Designing an antibody Fv against a Pseudomonas TetR family regulator

The target, a TetR family transcriptional regulator from Pseudomonas, has this sequence: MAFDRTQQLEQALLAVIAAATKMGVSSDALCAEAVGGLMADRNWQWSLSEHKHGAADEIEEALTKYLLAGVAKSPPTYRESPLL

The starting antibody Fv is: VH: EVQLVQSGAEVKKPGESLKISCKGSGYDITKRSIGWVRQMPGEGLEWLGIIQPKDSLVKYSPSFQGQVTISVDKSINTAYLHWSSLKASDTAMYFCARGRRYFPRDDDSDDDTVPWGQGTLVTVSS VL: EIQMTQSPSTLSASVGDRVTITCRASQSVGNYLAWYQQKPGKAPKLLIYKVSILESGVPSRFSASGSGTEFTLTISGLQPDDFATYYCQQDSIDSWAFGQGTKVEIK

Modelled complex:
Amino acid sequence: MAFDRTQQLEQALLAVIAAATKMGVSSDALCAEAVGGLMADRNWQWSLSEHKHGAADEIEEALTKYLLAGVAKSPPTYRESPLL
Amino acid sequence: EVQLVQSGAEVKKPGESLKISCKGSGYDITKRSIGWVRQMPGEGLEWLGIIQPKDSLVKYSPSFQGQVTISVDKSINTAYLHWSSLKASDTAMYFCARGRRYFPRDDDSDDDTVPWGQGTLVTVSS
Amino acid sequence: EIQMTQSPSTLSASVGDRVTITCRASQSVGNYLAWYQQKPGKAPKLLIYKVSILESGVPSRFSASGSGTEFTLTISGLQPDDFATYYCQQDSIDSWAFGQGTKVEIK
């Protein structure tokens, strides 16, 4: 479960950030609004207070990765090790 | 207490390489970005680059692209600055610093600090 | 690449004075603007982030304001401990830039 699911959820979050940016929404405004919503609790019935700080952390980490991924020199052309 | 502890001062000759370490203490280094800054004697602060340690994603200052490499060893909670071929003009104090948290939480966060390493003096002379 | 320009480069003031340092960015930096204090031989110390928010433990005589490309740091009632060099910083998530510094000398 955990490894594949975690990678899939991270990639999904990055894709949502990228799509919002293509639609003209600033990525840091998007993520600030999302974190603010998590801290407010009351507007999203699916939001659990026990997970809000961990979820906010995931959003900030994803935004950081999104912004930095565009500065890589060249993508690697080697096969991934199964131990990675 | 959250701290960044850097490796000790170094004296180098032109053409030699440099590796400075920056060890995180009191927090998981993969949770926050780390930036590298240098300061030549009597001069101001210069940004060298920033790393997101979780995925080893780095952005370099255009002024230093190709001269410096920033990396991380997550297993020992440590970031590194590598300089491949030093010049006398690379004599400086080198700092690492933790990036701040950008989106506030609803409580007091003991992880809102922006610690800097104590600095590593590098002297490059013949 | 954003250029940060501070003025003045050096200023002399007396204990008790009101001191103002300005920082201009070559393009808008939003609220990614911080101020640092540095004393000789020490690492920089964060004073203010998000343009105007005081870091915990920083005396209230420090304040800052600004928007877009123009920002100011003010010290109201300068103290001997405030002798130092001050830097503005653009501190975006993925890149930083520093002003050249303003040295505050106490007479």

The site is a helical surface on the target, where the hydrophobic Val35, Met39, Leu63, Leu67 and Leu68 lie alongside the acidic Asp28, Asp57, Glu60 and Glu61. Numbering runs sequentially along each chain, without an antibody numbering scheme. All structures and binding effects here are computed, not measured. Each trial is compared with the reference, the best design up to that point.

Problem 1. What follows from tyrosine in place of heavy-chain Arg100, arginine in place of light-chain Tyr32 and methionine in place of light-chain Ile93?

Solution. The set is predicted to be deleterious. Arg32 trades tyrosine's hydrogen bond and packing with target Asp28 for a salt bridge. Met93 extends to target Glu60, which position 100 still only grazes, while heavy-chain Tyr102 stops packing there. Added contacts need not mean a better fit.

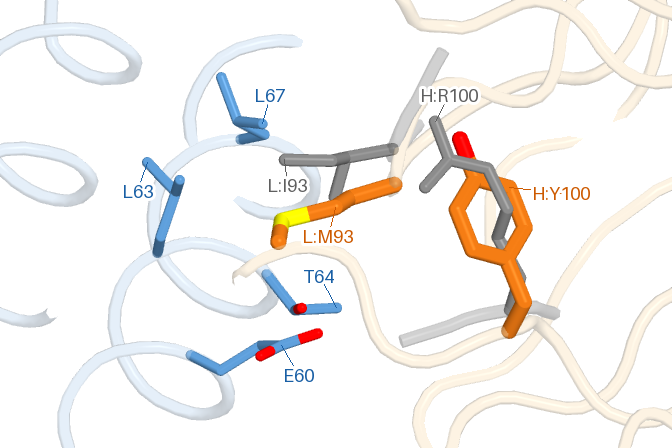
Methionine in place of light-chain Ile93 and tyrosine in place of heavy-chain Arg100 near target Glu60 and Leu63, with old side chains gray, new ones orange and target residues blue. These views use one predicted model apiece and draw its polar contacts as dashes; a bond that most other predictions lack is treated as absent in the text.

Problem 2. How does threonine fare in place of light-chain Asp94, in CDR-L3?

Solution. It is predicted to stabilize the complex, and this design becomes the reference. Both residues lie against target Leu67 and Leu68, so the likely gain is removing a charge from a hydrophobic patch. Heavy-chain Arg101 loses its salt bridge to target Asp57 along the way.

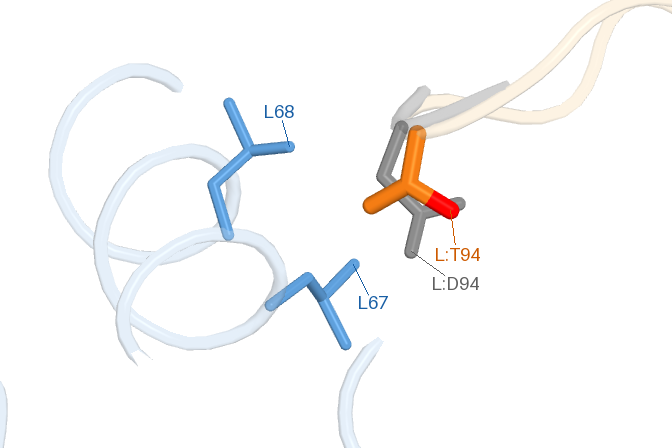
Threonine in place of light-chain Asp94, beside target Leu67 and Leu68.

Problem 3. What does isoleucine do in place of heavy-chain Phe103, in CDR-H3?

Solution. The mutation is predicted to be deleterious. Phenylalanine rests against target Cys31, Ala32, Val35, Glu60 and Leu63, with a backbone hydrogen bond to Glu60. Isoleucine reaches Ile59 but loses Ala32 and that bond, and the binder shifts. A branched side chain seems to fill this space less well than a flat ring.

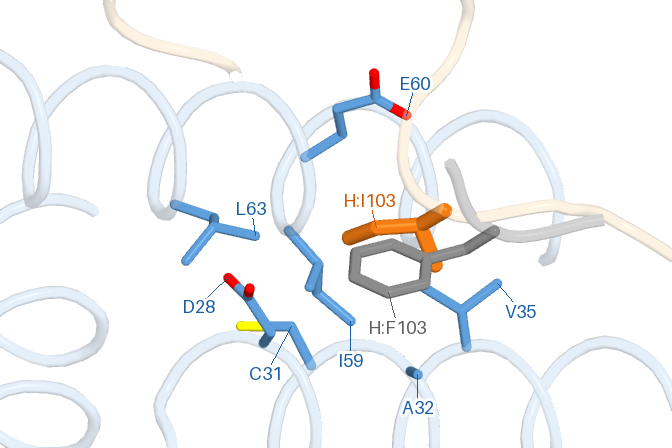
Isoleucine in place of heavy-chain Phe103, among target Cys31, Val35, Ile59 and Leu63.

Problem 4. In CDR-H2, what comes of leucine in place of heavy-chain Lys54 and proline in place of heavy-chain Leu57?

Solution. The pair is predicted to destabilize the complex severely, and no reliable binding arrangement emerges. Lys54 pairs with target Glu61 in the reference, and Leu57 covers target Lys65 and Leu68. Leucine cannot form the salt bridge, and proline may distort the loop.

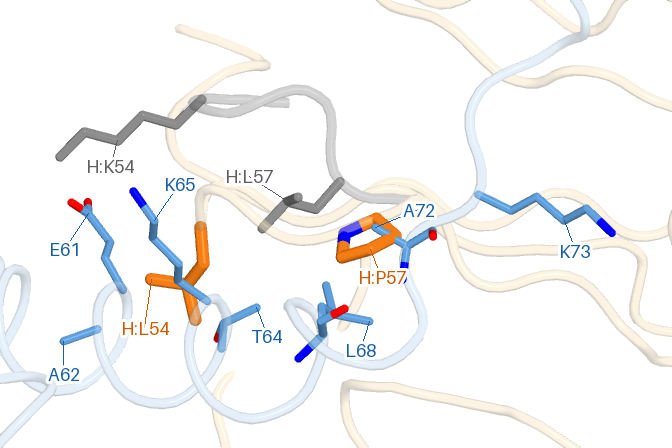
Leucine in place of heavy-chain Lys54 and proline in place of Leu57, overlaid on the earlier pose near target Glu61, Lys65 and Leu68.

Problem 5. What about glycine in place of both heavy-chain Lys54 and Pro104, with leucine in place of light-chain Ile93?

Solution. A strongly deleterious effect is predicted. The salt bridge from position 54 to target Glu61 disappears, Leu93 keeps target Leu63 and Thr64 but lets go of Leu67, and the binder moves. Position 104 stays marginal, though the glycines may also loosen their loops.

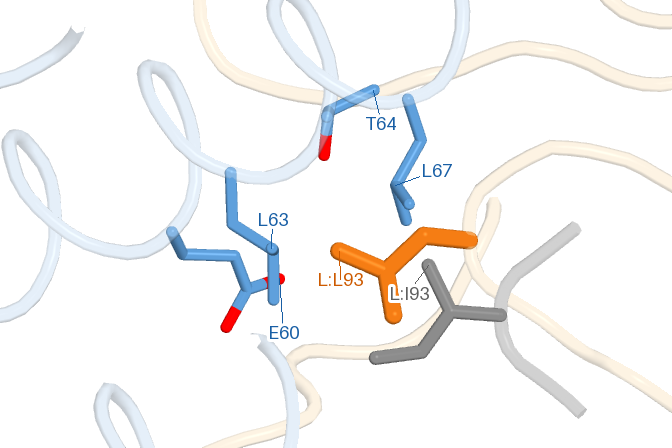
Leucine in place of light-chain Ile93, near target Leu63, Thr64 and Leu67.

Problem 6. What happens with glycine in place of heavy-chain Phe103?

Solution. This is predicted to be highly deleterious, leaving the binder's placement uncertain. Glycine has no side chain to fill the space between target Cys31, Val35 and Leu63, which suggests that the ring is an anchor.

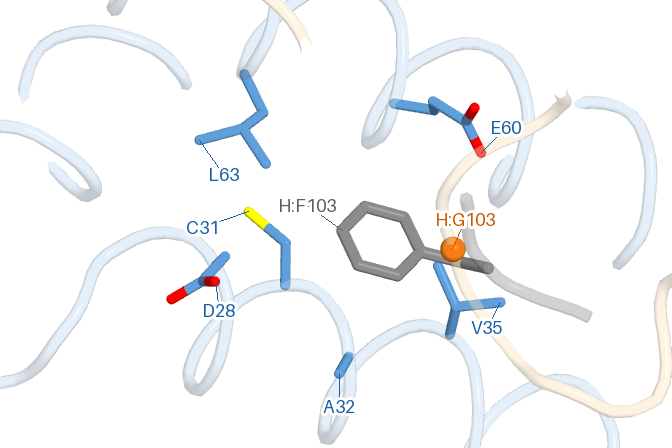
Glycine in place of heavy-chain Phe103, overlaid on the earlier pose near target Cys31, Val35 and Leu63.

Problem 7. How does the complex respond to leucine in place of heavy-chain Ser33 and tryptophan in place of heavy-chain Gln52?

Solution. The pair is predicted to be beneficial and joins the reference. Where glutamine meets only target Thr64, tryptophan spans Glu61, Thr64 and Leu68, and Leu33 brushes the latter two. Broader coverage of the helix plausibly helps. The binder also resettles, with heavy-chain Lys31 gaining a salt bridge to target Glu61 and heavy-chain Asp106 losing one to target Lys52.

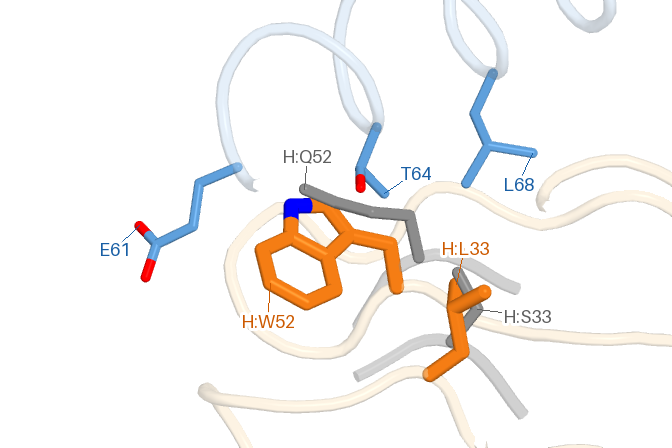
Tryptophan in place of heavy-chain Gln52 and leucine in place of Ser33, by target Glu61, Thr64 and Leu68.

Problem 8. What results from arginine in place of Lys54, tyrosine in place of Arg101 and histidine in place of Tyr102, all heavy-chain residues?

Solution. Together they are predicted to destabilize the complex greatly, with no dependable model of it. In the reference, Tyr102 hydrogen-bonds to target Asp28 and packs against Glu60 and Leu63, a span histidine may not match. Lys54 pairs with target Glu61, and Arg101 only skims Glu60. The cost cannot be assigned to one mutation.

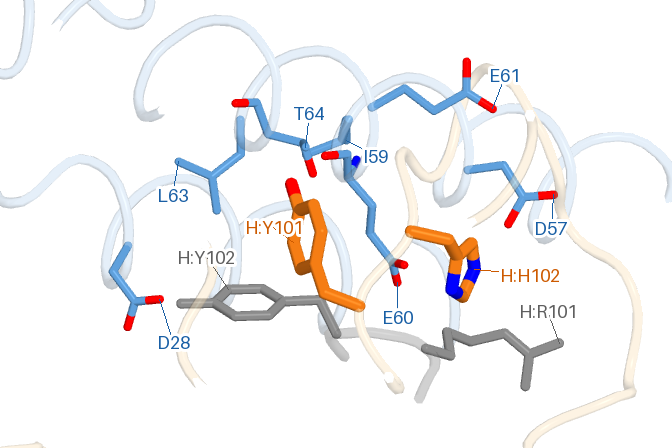
Histidine in place of heavy-chain Tyr102 and tyrosine in place of Arg101, overlaid on the earlier pose near target Asp28, Glu60 and Leu63.

Problem 9. How does phenylalanine do in place of heavy-chain Trp52?

Solution. It is predicted to be deleterious. Both rings touch target Glu61, Thr64 and Leu68, so the contacts alone do not explain the loss. Tryptophan's larger ring may cover them more fully.

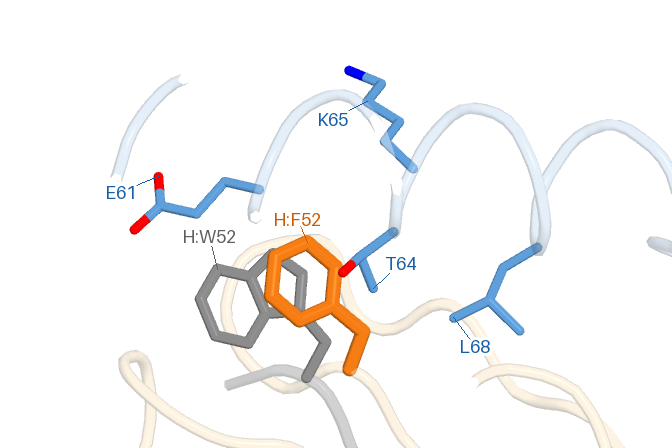
Phenylalanine in place of heavy-chain Trp52, against target Glu61, Thr64 and Leu68.

Problem 10. What is the effect of aspartate in place of heavy-chain Trp52 and tyrosine in place of heavy-chain Phe103?

Solution. The combination is predicted to be severely deleterious, and the binder cannot be placed with confidence. Aspartate would swap a broad ring for a negative charge near target Glu61. Tyrosine would bring a hydroxyl into phenylalanine's largely nonpolar surroundings. Either could contribute.

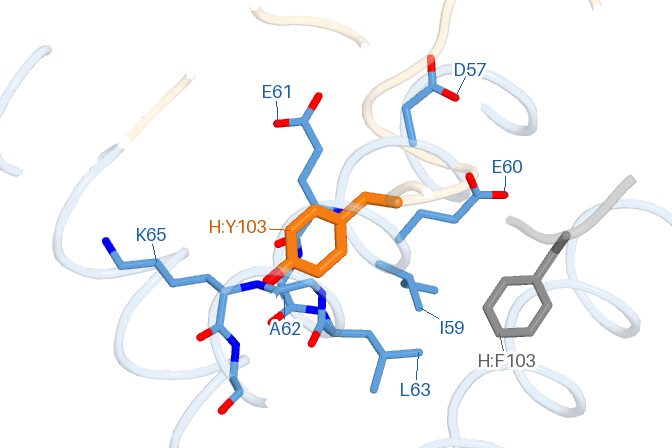
Tyrosine in place of heavy-chain Phe103, overlaid on the earlier pose near target Glu60 and Leu63.

Problem 11. What comes of asparagine in place of heavy-chain Trp52 and alanine in place of light-chain Thr94?

Solution. The prediction is a large destabilization. Asn52 keeps target Thr64 but loses Glu61 and Leu68, while Ala94 leaves target Leu67 and only grazes Leu68. The binder shifts, and both smaller side chains probably leave the leucine patch poorly covered.

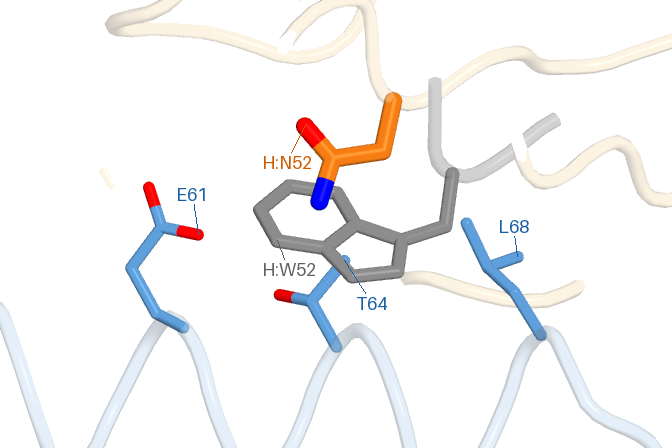
Asparagine in place of heavy-chain Trp52, near target Glu61, Thr64 and Leu68.

Problem 12. What if the heavy chain takes glutamine in place of Trp52, valine in place of Leu57 and threonine in place of Tyr102?

Solution. These are predicted to be strongly deleterious, with no trustworthy pose. All three shrink side chains that meet the target: Trp52 at Thr64 and Leu68, Leu57 at Lys65, Leu68 and Ala69, and Tyr102 at Asp28, Glu60 and Leu63. The combined loss of surface is a likely cause.

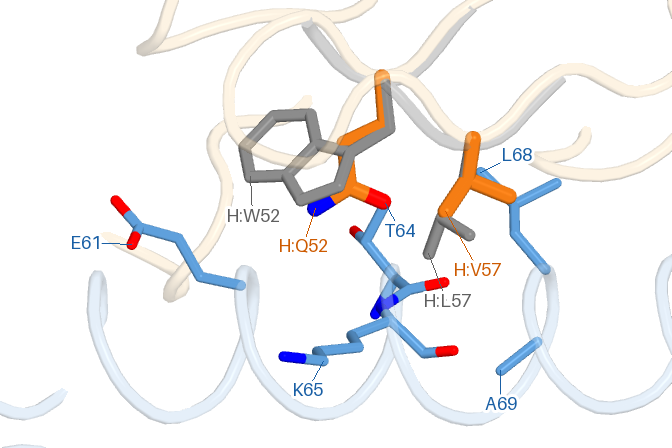
Valine in place of heavy-chain Leu57 and glutamine in place of Trp52, overlaid on the earlier pose near target Thr64, Lys65 and Leu68.

Problem 13. How does the heavy chain fare with glutamate in place of Lys31, alanine in place of Asp55 and methionine in place of Phe103?

Solution. The trio is predicted to destabilize the complex heavily. The salt bridges from Lys31 to target Glu61 and from Asp55 to target Lys65 vanish, and the binder shifts. Met103 keeps most of the ring's contacts but misses target Leu63. Removing Asp55 from beside the like-charged target Glu10 apparently does not compensate.

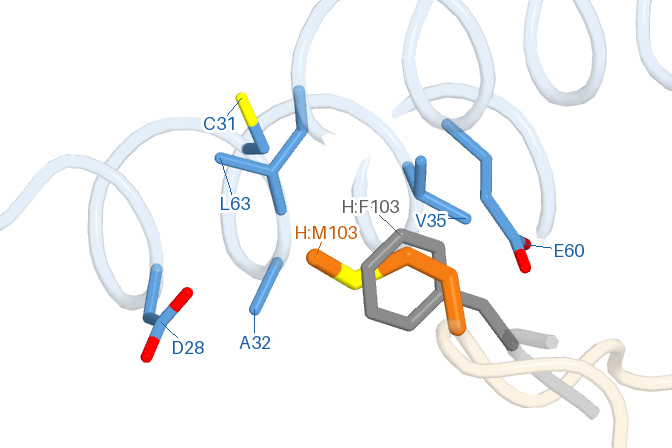
Methionine in place of heavy-chain Phe103, among target Cys31, Val35, Glu60 and Leu63.

Problem 14. What follows from glutamate in place of heavy-chain Lys31 and aspartate in place of light-chain Thr94?

Solution. A deleterious effect is predicted. Glu31 loses the salt bridge to target Glu61, Asp94 withdraws from target Leu67, and heavy-chain Trp52 stops packing against target Leu68. This fits the idea that charge suits the leucine patch poorly, although Glu31 may share the cost.

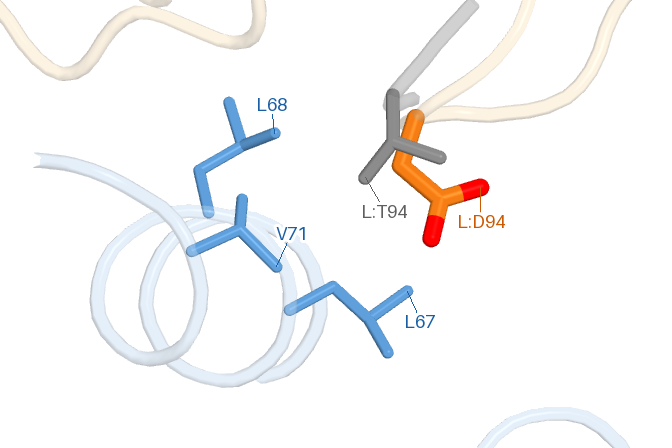
Aspartate in place of light-chain Thr94, near target Leu67 and Leu68.

Problem 15. What happens with isoleucine in place of Ser56, proline in place of Gly99 and aspartate in place of Pro104, all in the heavy chain?

Solution. The set is predicted to stabilize the complex and is carried into the reference. Contacts explain little: positions 56 and 99 stay off the target, and Asp104 only skims target Val35 and Met39. Light-chain Thr94 gains packing against target Leu68, while heavy-chain Lys31 loses its salt bridge. The benefit may lie in loop shape, since proline restricts a backbone that glycine leaves flexible.

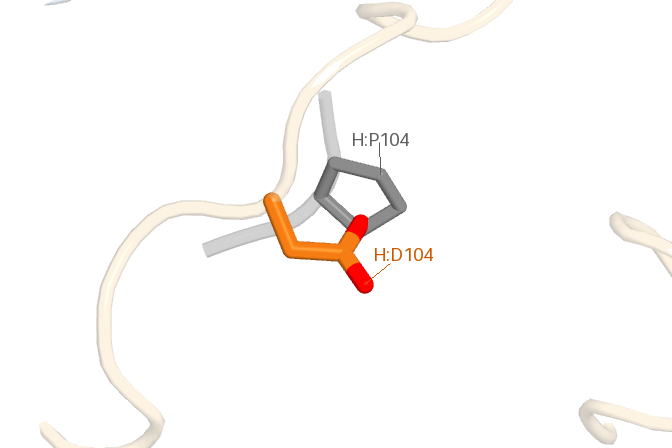
Aspartate in place of heavy-chain Pro104, with no target residue close enough to draw.

Problem 16. What about valine in place of both heavy-chain Leu33 and Lys59, with isoleucine in place of heavy-chain Arg101?

Solution. This is predicted to be deleterious. Val59 gains packing against target Leu68 and Val71, but Val33 loosens the contact with target Thr64, and Ile101 cannot keep arginine's salt bridge to target Asp57. The losses seem to outweigh the gain.

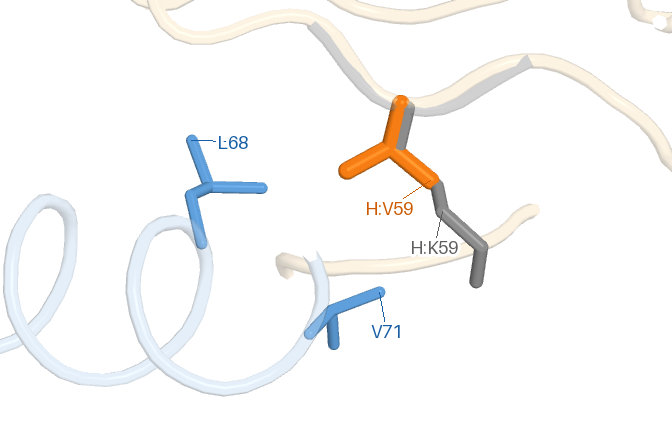
Valine in place of heavy-chain Lys59 near target Leu68 and Val71, with the old binder overlaid on the new pose.

Problem 17. What does tyrosine do in place of heavy-chain Arg105, in CDR-H3?

Solution. It is predicted to be neutral, so the reference keeps arginine. The salt bridges to target Asp57 and Glu60 go, as does that of heavy-chain Arg101. Tyrosine still lies against target Met39 and His53 and hydrogen-bonds to Asp57, which seems to make up for the charge.

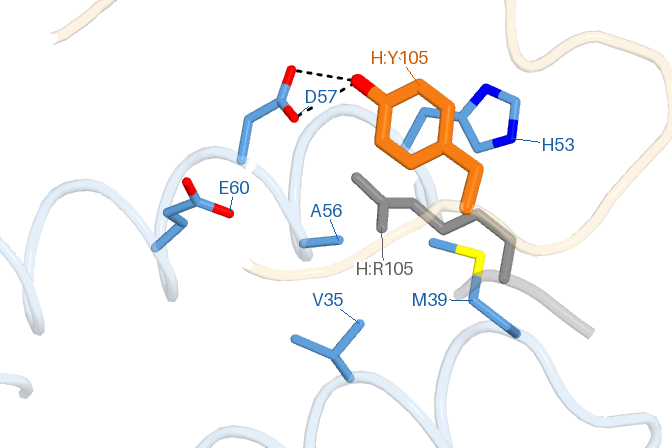
Tyrosine in place of heavy-chain Arg105, by target Met39, His53, Asp57 and Glu60.

Problem 18. What results from glutamate in place of heavy-chain Arg105 and valine in place of light-chain Tyr32?

Solution. The pair is predicted to destabilize the complex. Glu105 still touches target Met39 and hydrogen-bonds to His53, but replaces the salt bridges with a like charge near Asp57. Val32 loses tyrosine's hold on target Asp28. Both changes plausibly contribute.

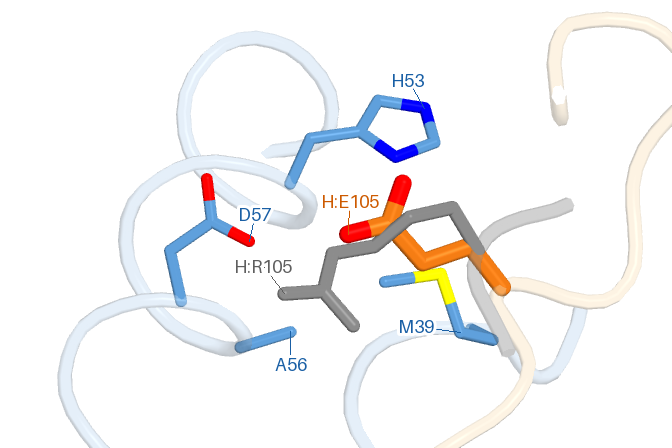
Glutamate in place of heavy-chain Arg105 near target Met39, His53 and Asp57, with the old binder overlaid on the new pose.

The best design overall comes from trial 15. It carries heavy-chain Leu33, Trp52, Ile56, Pro99 and Asp104 with light-chain Thr94, and is predicted to bind far better than the start, with a confidently modelled interface.

Its sequence is: VH: EVQLVQSGAEVKKPGESLKISCKGSGYDITKRLIGWVRQMPGEGLEWLGIIWPKDILVKYSPSFQGQVTISVDKSINTAYLHWSSLKASDTAMYFCARPRRYFDRDDDSDDDTVPWGQGTLVTVSS VL: EIQMTQSPSTLSASVGDRVTITCRASQSVGNYLAWYQQKPGKAPKLLIYKVSILESGVPSRFSASGSGTEFTLTISGLQPDDFATYYCQQDSITSWAFGQGTKVEIK

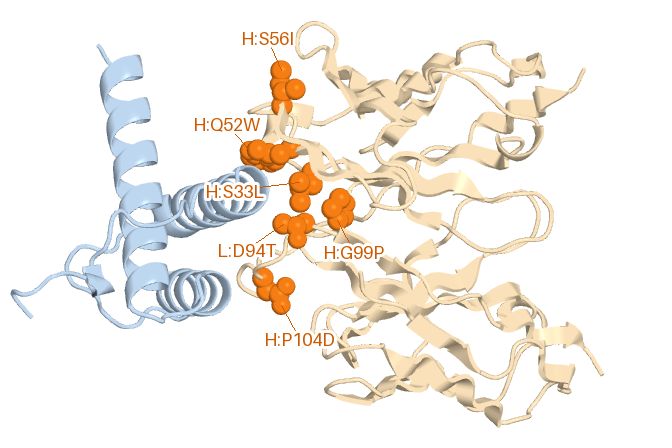
The final complex, with the target pale blue, the binder pale orange and side chains that differ from the start as orange spheres.

For this target, the predictions favor two aromatic heavy-chain anchors: Phe103 among target Cys31, Ala32, Val35 and Leu63, and Trp52 across target Glu61, Thr64 and Leu68. Around the target's leucines they favor uncharged packing from heavy-chain Leu57 and light-chain Ile93 and Thr94. Heavy-chain Arg105 and a tyrosine there serve about equally, suggesting a need for a large side chain that can donate a hydrogen bond to target Asp57.

With less certainty, because these residues change only in combination, the predictions favor keeping heavy-chain Lys54 opposite target Glu61, heavy-chain Asp55 opposite target Lys65, heavy-chain Tyr102 at target Glu60 and light-chain Tyr32 at target Asp28. They also favor heavy-chain Ile56, Pro99 and Asp104 as a group. They argue against shrinking either anchor, placing a charge against target Leu67 and Leu68, or pointing acidic side chains at target Asp57 and Glu61.